# Fitting a helical minibinder to a bacterial endonuclease-like domain

A surface that mixes exposed nonpolar side chains with charged ones poses a double problem: a binder must cover the greasy patches while leaving each nearby charge either a partner or access to water. The target here, a bacterial putative restriction endonuclease domain-containing protein, presents such a surface across a helix and the adjoining strands. The binder is a helical protein of 92 residues.

Target sequence: MSESVAEKVRFSRYEDFRRWTETQPGYWILVHGEAMPSPSPSRIHQEISARLEMLLFEVVRRTGRGWVYDAPLDVKLREDTVYQPDLLVVLREHADRLRPTHIEGAPDLIIEVLSPTTAHLDLWEKRYDYAQAGVQEYWVVDPESRRVELYVREGEQFRLHASAQHSGRLRSVLLPDLEVDLETIFRDL

Starting binder sequence: NIVLEKFYEFKELLRQLYELTKDPDDDENEYADIVEQIHEVGEIVNLYDYEASRAFGKILANLHSAINSDLLDKAYEQQIAKVDEAIEALKQ

The two are predicted to dock like this:
């Protein structure tokens, strides 16, 4: 196996990171100052994400309650920490977080659809960072185990509010109209 | 060493998670409780040693992805070995 210490690229300021990414192939995130590539998702990942996005559009966008975006889009949690969540919601009362190039600060709700190769590791750091930044609700959808976990922010930490595996329905606390049926999102993959 | 102590706690919590999830009719409340404890332990590791926190997260994610699959027993053995490797490294 090759070990490459010289491949770590670090930034303390978002603007330097963003400028650097303009010269790089692919997409990148910034994890506590370390630039990391975002690999392309699988078709199964995209299918699940699309199904979830349709639900978010119905509950949030169509009702005028806020905005729904998908990756790639920078979410700047702080100068040295920039992620591109699979799906995010910014409620209308937080419209000031919408910037022309990125989301400034915490979205209100984030959904991550996991990838088994790298995203699980980063998601540990992401889960912590999202809660610290003020994300109110965090969904983790795992295609491998067919498990969905719903985290709700309590103080500066996420608490596991509900989970289900293979089947069942999970209802958002932040958006009571949003209900995710596991059989619907995982069928025919 | 608090990080070392937390890795011993992590090892025990992974055993509890493994034993719980071997039964396909596992209790969601017990699952959530064990997961909460694992997260609390990991957050302390993250406060003191960022590289150890990354190892912690990798181990957890690899076991999590094998839950309710034919690979659970093998994944558990592999991840416990990784915890033991981390414990040995932390003793130095």
């Amino acid at each position: 196996m090759s070990e490459s210490v010289a491949e770590k690229v670090r930034f303390s300021r978002y603007e330097d990171f963003r400028r650097w990414t303009e010269t790089q192939p692919g997409y990148w995130i910034l994890v506590h100052g370390e630039a990391m590539p975002s690999p392309s998702p699988s078709r199964i990942h995209q299918e699940i994400s699309a199904r979830l996005e349709m639900l978010l559009f119905e509950v949030v966008r169509r009702t005028g309650r806020g905005w729904v975006y998908d990756a790639p889009l920078d979410v700047k949690l702080r100068e040295d920490t920039v992620y591109q969540p699979d799906l995010l919601v910014v409620l209308r009362e937080h419209a000031d977080r919408l910037r022309p190039t990125h989301i400034e600060g915490a979205p209100d709700l984030i959904i991550e659809v996991l990838s088994p190769t790298t995203a699980h590791l980063d998601l540990w750091e992401k889960r912590y960072d999202y809660a610290q930044a003020g994300v109110q609700e965090y969904w983790v959808v795992d295609p491998e185990s067919r498990r969905v976990e719903l985290y709700v922010r309590e103080g500066e930490q996420f608490r596991l509010h509900a989970s289900a595996q293979h089947s069942g329905r999970l209802r958002s606390v932040l958006l009571p109209d949003l209900e995710v049926d596991l059989e619907t999102i995982f069928r025919d993959l | 060493n608090i990080v070392l102590e937390k890795f011993y706690e992590f090892k025990e919590l992974l055993r509890q998670l493994y034993e719980l999830t071997k039964d396909p009719d596992d209790d969601e409340n017990e699952y959530a409780d064990i997961v909460e404890q694992i997260h609390e332990v990991g957050e302390i590791v993250n406060l003191y040693d960022y590289e150890a926190s990354r190892a912690f997260g990798k181990i957890l994610a690899n076991l999590h992805s094998a839950i309710n699959s034919d690979l659970l027993d093998k994944a558990y053995e592999q991840q416990i070995a990784k915890v033991d490797e981390a414990i040995e490294a932390l003793k130095q």

All structures are modelled, and each effect comes from comparing computed interfaces rather than from measurement. Each round mutates the parent, the best binder so far, and only a variant that improves on it takes its place.

1. Y31→V + L60→M + A61→S gives a large predicted loss. In the parent, Y31 lies against target R147 and hydrogen-bonds to target E149, A61 rests on target H120, and L60 has no stable partner. The variant cannot be placed reliably, so its contacts are unknown. Losing tyrosine's ring and hydroxyl is a plausible cause, but the three mutations cannot be separated.

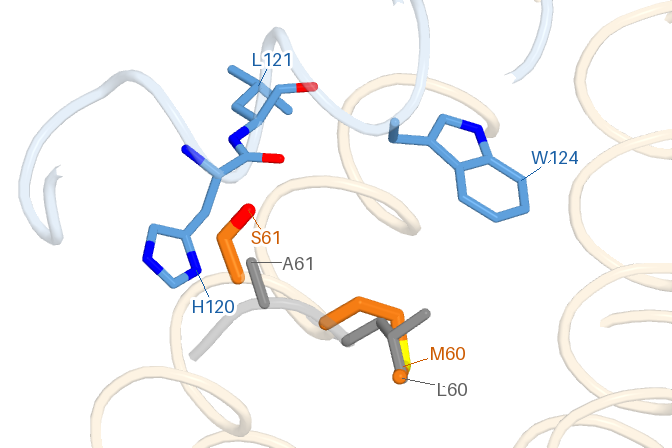
A61→S and L60→M, overlaid on the parent's pose near target H120, L121 and W124, with old side chains gray, new ones orange and target residues blue. Here and below, any dashes link polar atoms that lie close in one sampled model; the text goes by what most predictions agree on, which may be fewer bonds.

2. E43→M + R54→K is predicted to be neutral, and the parent stays. Methionine gives up a salt bridge with target R127 but keeps contact with target Q157 and reaches target Y128, perhaps an even trade. Lysine, like the arginine it replaces, pairs with target E34 while sitting near the positive charge of target K8.

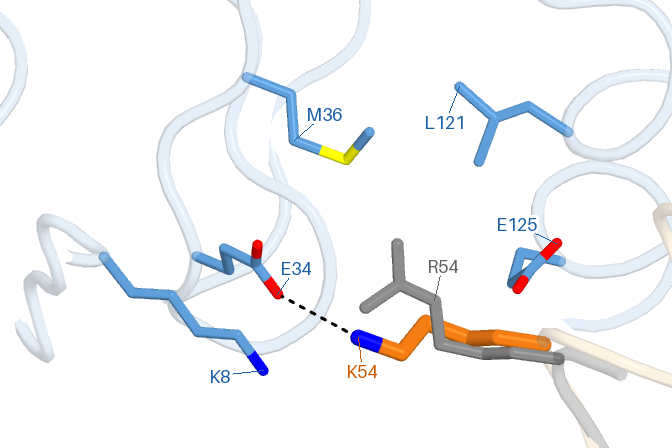
R54→K among target K8, E34 and E125.

3. S65→L is expected to help, and it is carried forward. On the binder's third helix, serine only grazes target D142 and E144, whereas leucine settles against target A119. The new nonpolar contact probably outweighs a hydrogen bond lost between binder E36 and the backbone of target L160.

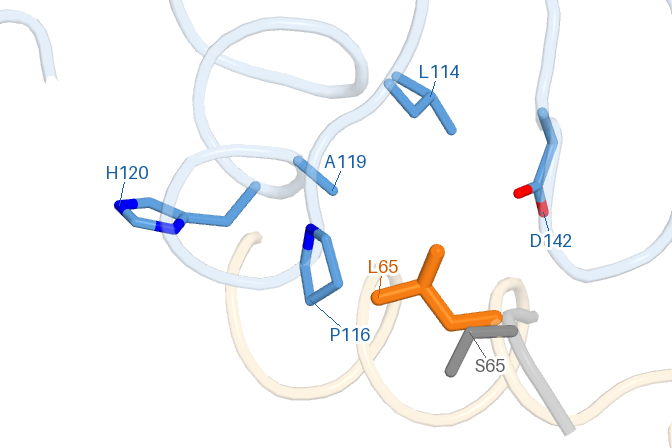
S65→L beside target P116, A119 and D142.

4. V35→A + E36→K + N68→M is predicted to bind worse. Alanine no longer reaches target L160, and lysine forfeits a salt bridge with target R159, whose charge it may repel. Methionine meets target R147 and hydrogen-bonds to target Q165 through its backbone, while binder L65 leaves target A119. Any of the lost contacts could contribute.

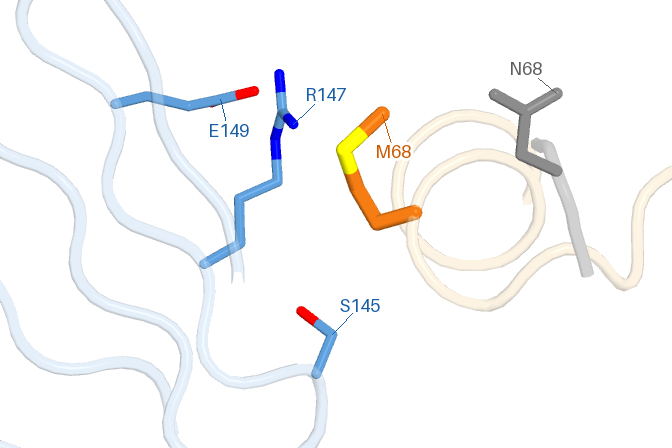
N68→M near target S145, R147 and E149, with the parent overlaid on the variant's pose.

5. For E28→K + H39→E + Y50→I, the predicted effect is negative. Reversing the charge at position 28 removes a salt bridge with target R147 and a hydrogen bond to target S163. Binder E39 pairs with target R127 but lacks histidine's packing against target R127 and Y151, while isoleucine still touches target H32. The whole binder also shifts, which further blurs the cause.

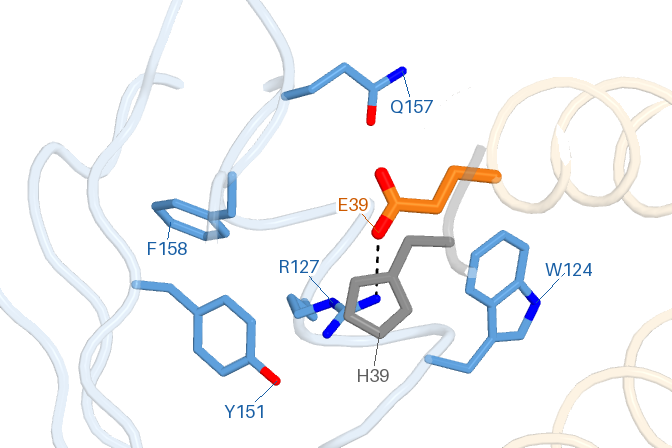
H39→E facing target W124, R127 and Y151.

6. G57→V + N68→K is expected to hurt greatly. In the parent, G57 just brushes target H120 and W124, and N68 hydrogen-bonds to target Q165. The variant has no trustworthy binding geometry. A branched side chain may not fit where glycine sat, although lysine could share the blame.

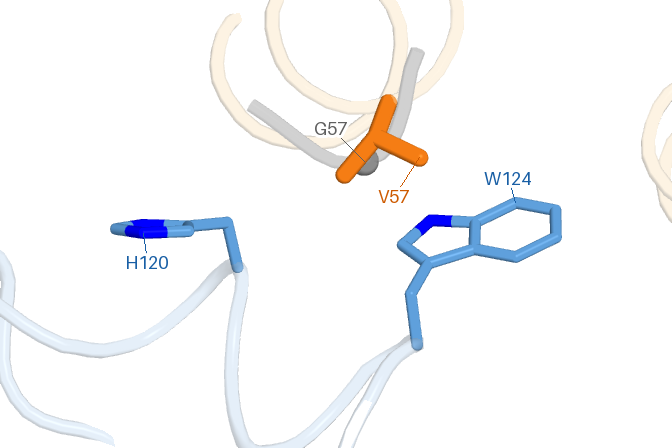
G57→V next to target H120 and W124.

7. E36→N gives a large predicted gain and enters the parent. Glutamate formed a salt bridge with target R159; the shorter, neutral asparagine lies against target R159 and L160 and hydrogen-bonds to the latter's backbone. Binder E40 and E43 now pair with that arginine, and binder L60 reaches target W124. The amide appears to seat the second helix against the strand while its neighbors satisfy the charge.

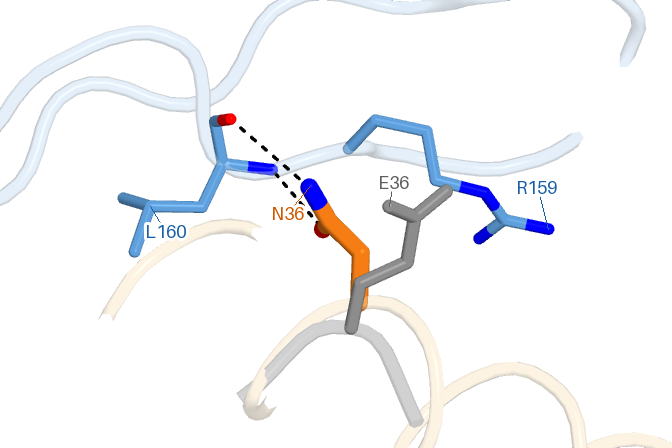
E36→N beside target R159 and L160.

8. E28→D + Y31→F + G57→A is predicted to bind much worse. The shorter aspartate loses the hydrogen bond to target S163. Phenylalanine preserves packing with target R147 and L160 but has no hydroxyl for target E149. Alanine presses on target W124, and binder S53 loses its hydrogen bonds to that residue, suggesting that even a methyl group may disturb the fit.

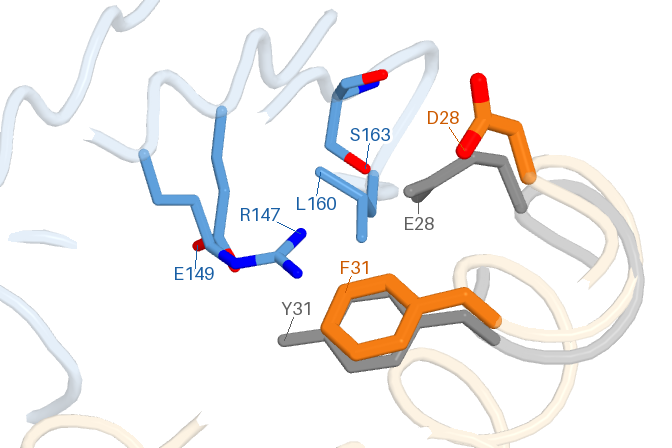
Y31→F and E28→D with target R147, E149, L160 and S163.

9. A32→W produces a large predicted loss. Alanine touches only target L160, while tryptophan also spreads over target H161 and A162 and hydrogen-bonds to target S163. However, binder E28 loses its own bond to that serine, and binder Y31 parts from target E149 and L160. The bulky ring seems to displace interactions worth more than those it adds.

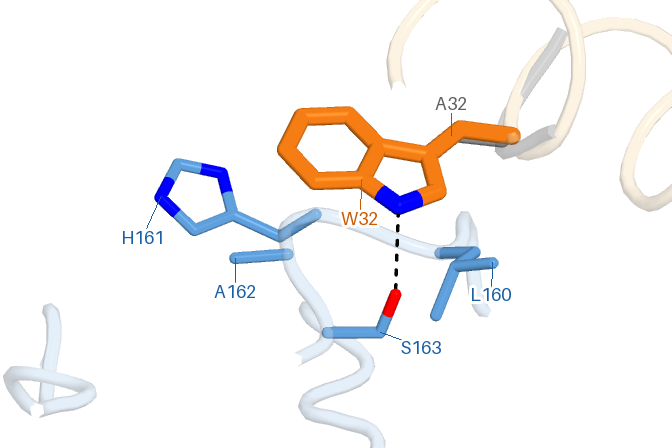
A32→W along target L160, H161, A162 and S163.

10. D26→F + F56→M is predicted to bind better, and both mutations are kept. The loop aspartate had no lasting partner, but phenylalanine lies against target R147, a favorable kind of neighbor for an aromatic ring. Flexible methionine maintains contact with target W124, which binder I38 now joins. The gain comes although binder E43 loses its salt bridges with target R127 and R159, and neither mutation can be credited alone.

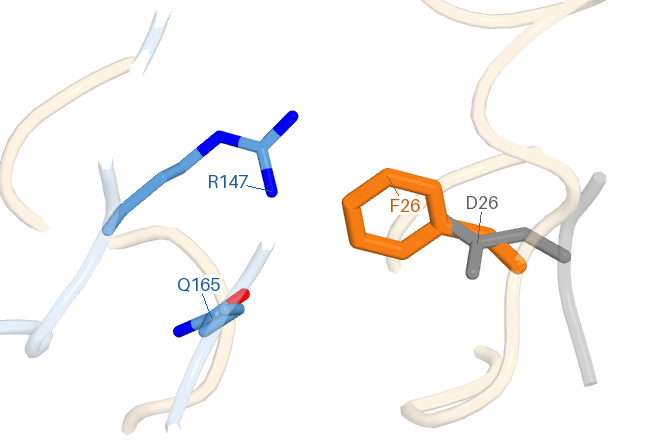
D26→F near target R147 and Q165.

11. E40→D leaves predicted binding about the same and is not adopted. Either acid forms a salt bridge with target R159, whose long side chain can presumably absorb the difference in reach.

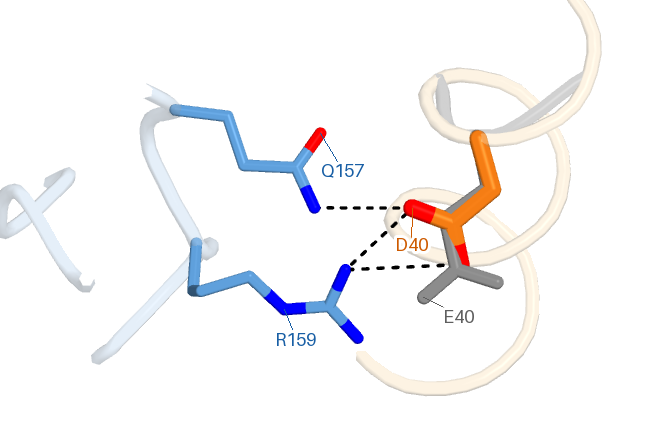
E40→D near target Q157 and R159.

12. G57→S is expected to hurt. Serine adds packing against target W124 and a hydrogen bond to target E125. Yet hydrogen bonds disappear between binder H39 and target R127, and between the backbone of binder S53 and target W124. This single mutation suggests that glycine's value is the close approach it permits, consistent with the valine and alanine variants.

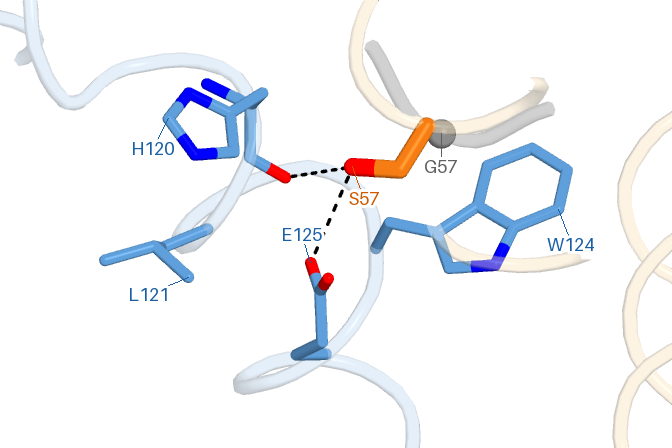
G57→S beside target H120, W124 and E125.

13. For Y31→G + N36→Q + M56→F, the predicted effect is strongly negative. Glycine erases tyrosine's contacts with target R147, E149 and L160, and may also loosen the helix. Glutamine, one carbon longer than asparagine, misses the backbone of target L160. The restored phenylalanine still meets target W124, so the damage probably lies along the target's strands, where binder F26 and E28 also lose contacts.

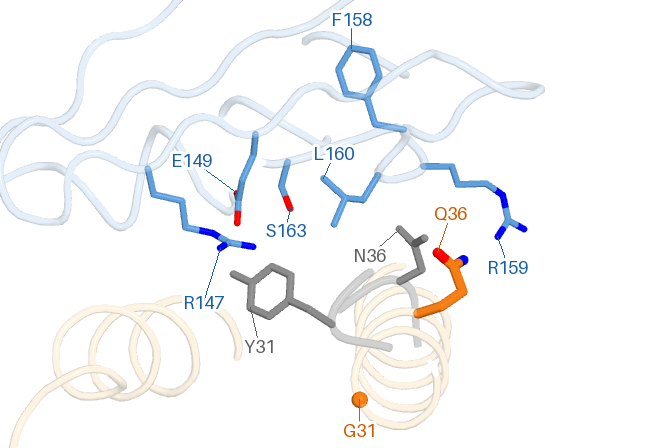
N36→Q and Y31→G opposite target R147, E149, R159 and L160.

14. E43→D + L60→F + N68→G yields a predicted gain and becomes the parent. Aspartate exchanges a hydrogen bond to target Q157 for a salt bridge with target R127, and binder N46 now engages target Y128. Phenylalanine replaces leucine against target W124, offering an aromatic face, while glycine gives up the hydrogen bond to target Q165. A better fit along the target helix may explain the combined result.

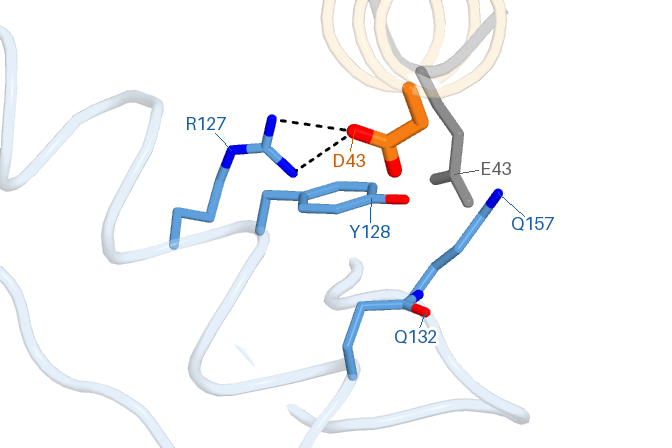
E43→D among target R127, Y128 and Q157.

15. L47→M + S53→Y + H64→R makes little predicted difference, so the parent stands. Methionine loses leucine's faint contact with target Y128. Tyrosine trades serine's side-chain hydrogen bond to target W124 for packing, retaining the backbone bond. Arginine forms salt bridges with target D142 and E149 but approaches the positive target R147. These changes may offset one another.

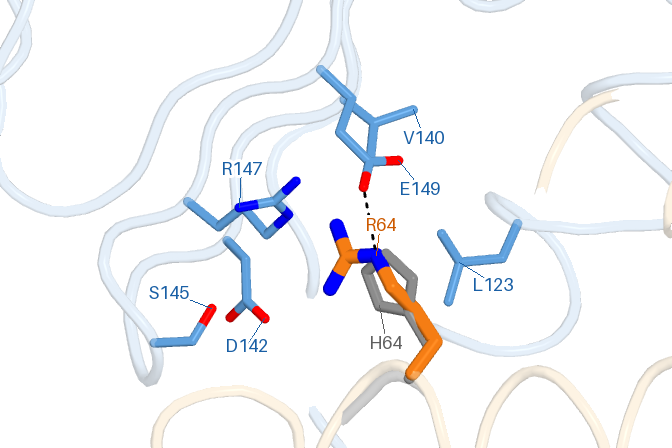
H64→R with target L123, D142, R147 and E149.

16. D43→F + N46→L + G57→L brings a large predicted loss. The first two mutations keep contact with target Y128 but sacrifice a hydrogen bond to it and the salt bridge with target R127. Binder L57 meets target W124 as binder I38 and H39 withdraw from it. Crowding at position 57 again fits, though the lost polar bonds may matter too.

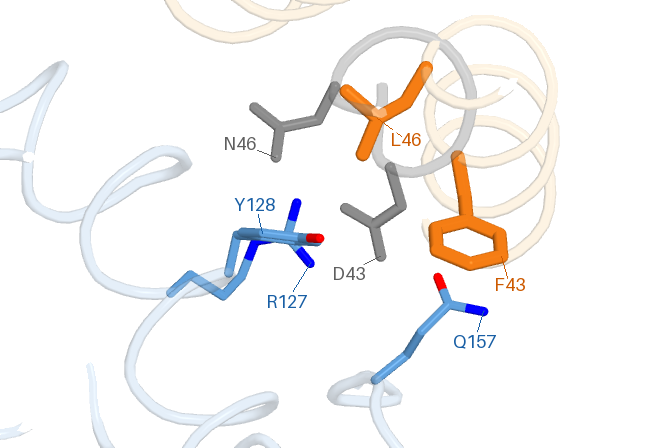
D43→F and N46→L facing target R127, Y128 and Q157.

17. H64→R alone has an essentially neutral predicted effect and is not kept. Both side chains rest on target L123. Arginine replaces histidine's hydrogen bond to target E149 with salt bridges to target D142 and E149, but repulsion from target R147 and the cost of shedding water may cancel the benefit.

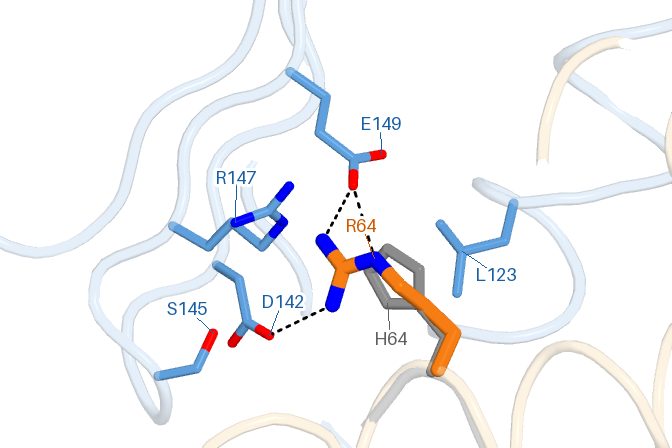
H64→R near target L123, D142, R147 and E149.

The best design overall is the variant from round 14, predicted to bind far better than the start and with a confidently modelled interface. It carries D26→F + E36→N + E43→D + F56→M + L60→F + S65→L + N68→G.

Final binder sequence: NIVLEKFYEFKELLRQLYELTKDPDFDENEYADIVNQIHEVGDIVNLYDYEASRAMGKIFANLHLAIGSDLLDKAYEQQIAKVDEAIEALKQ

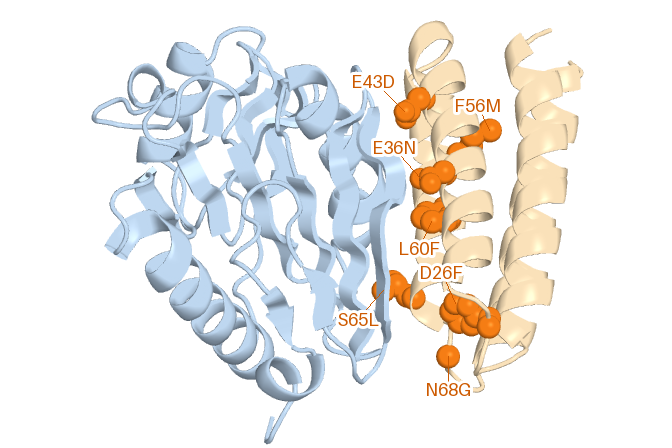
The final complex, with the target pale blue, the binder pale orange and side chains that differ from the start as orange spheres.

Along the target's strands, the predictions favor precisely placed polar groups supported by packing. The binder does best with tyrosine at 31 to reach target E149, asparagine at 36 for the backbone of target L160, and compact residues at 32 and 35 against that leucine. Phenylalanine at 26 and glutamate at 28 attend target R147, though both were tested only in combinations.

Along the target's helix, the predictions favor surrounding target W124 with binder I38, H39, S53, M56 and F60, while keeping glycine at 57. Leucine at 65 covers target A119, and an acid at 43 suits target R127, although that salt bridge appears dispensable. Binder position 40 accepts either acid, and 64 either histidine or arginine. The predictions argue against a side chain at 57, bulk at 32 and, less certainly, positive charge at 28 or 36. A new contact is expected to help only when it is worth more than those it displaces.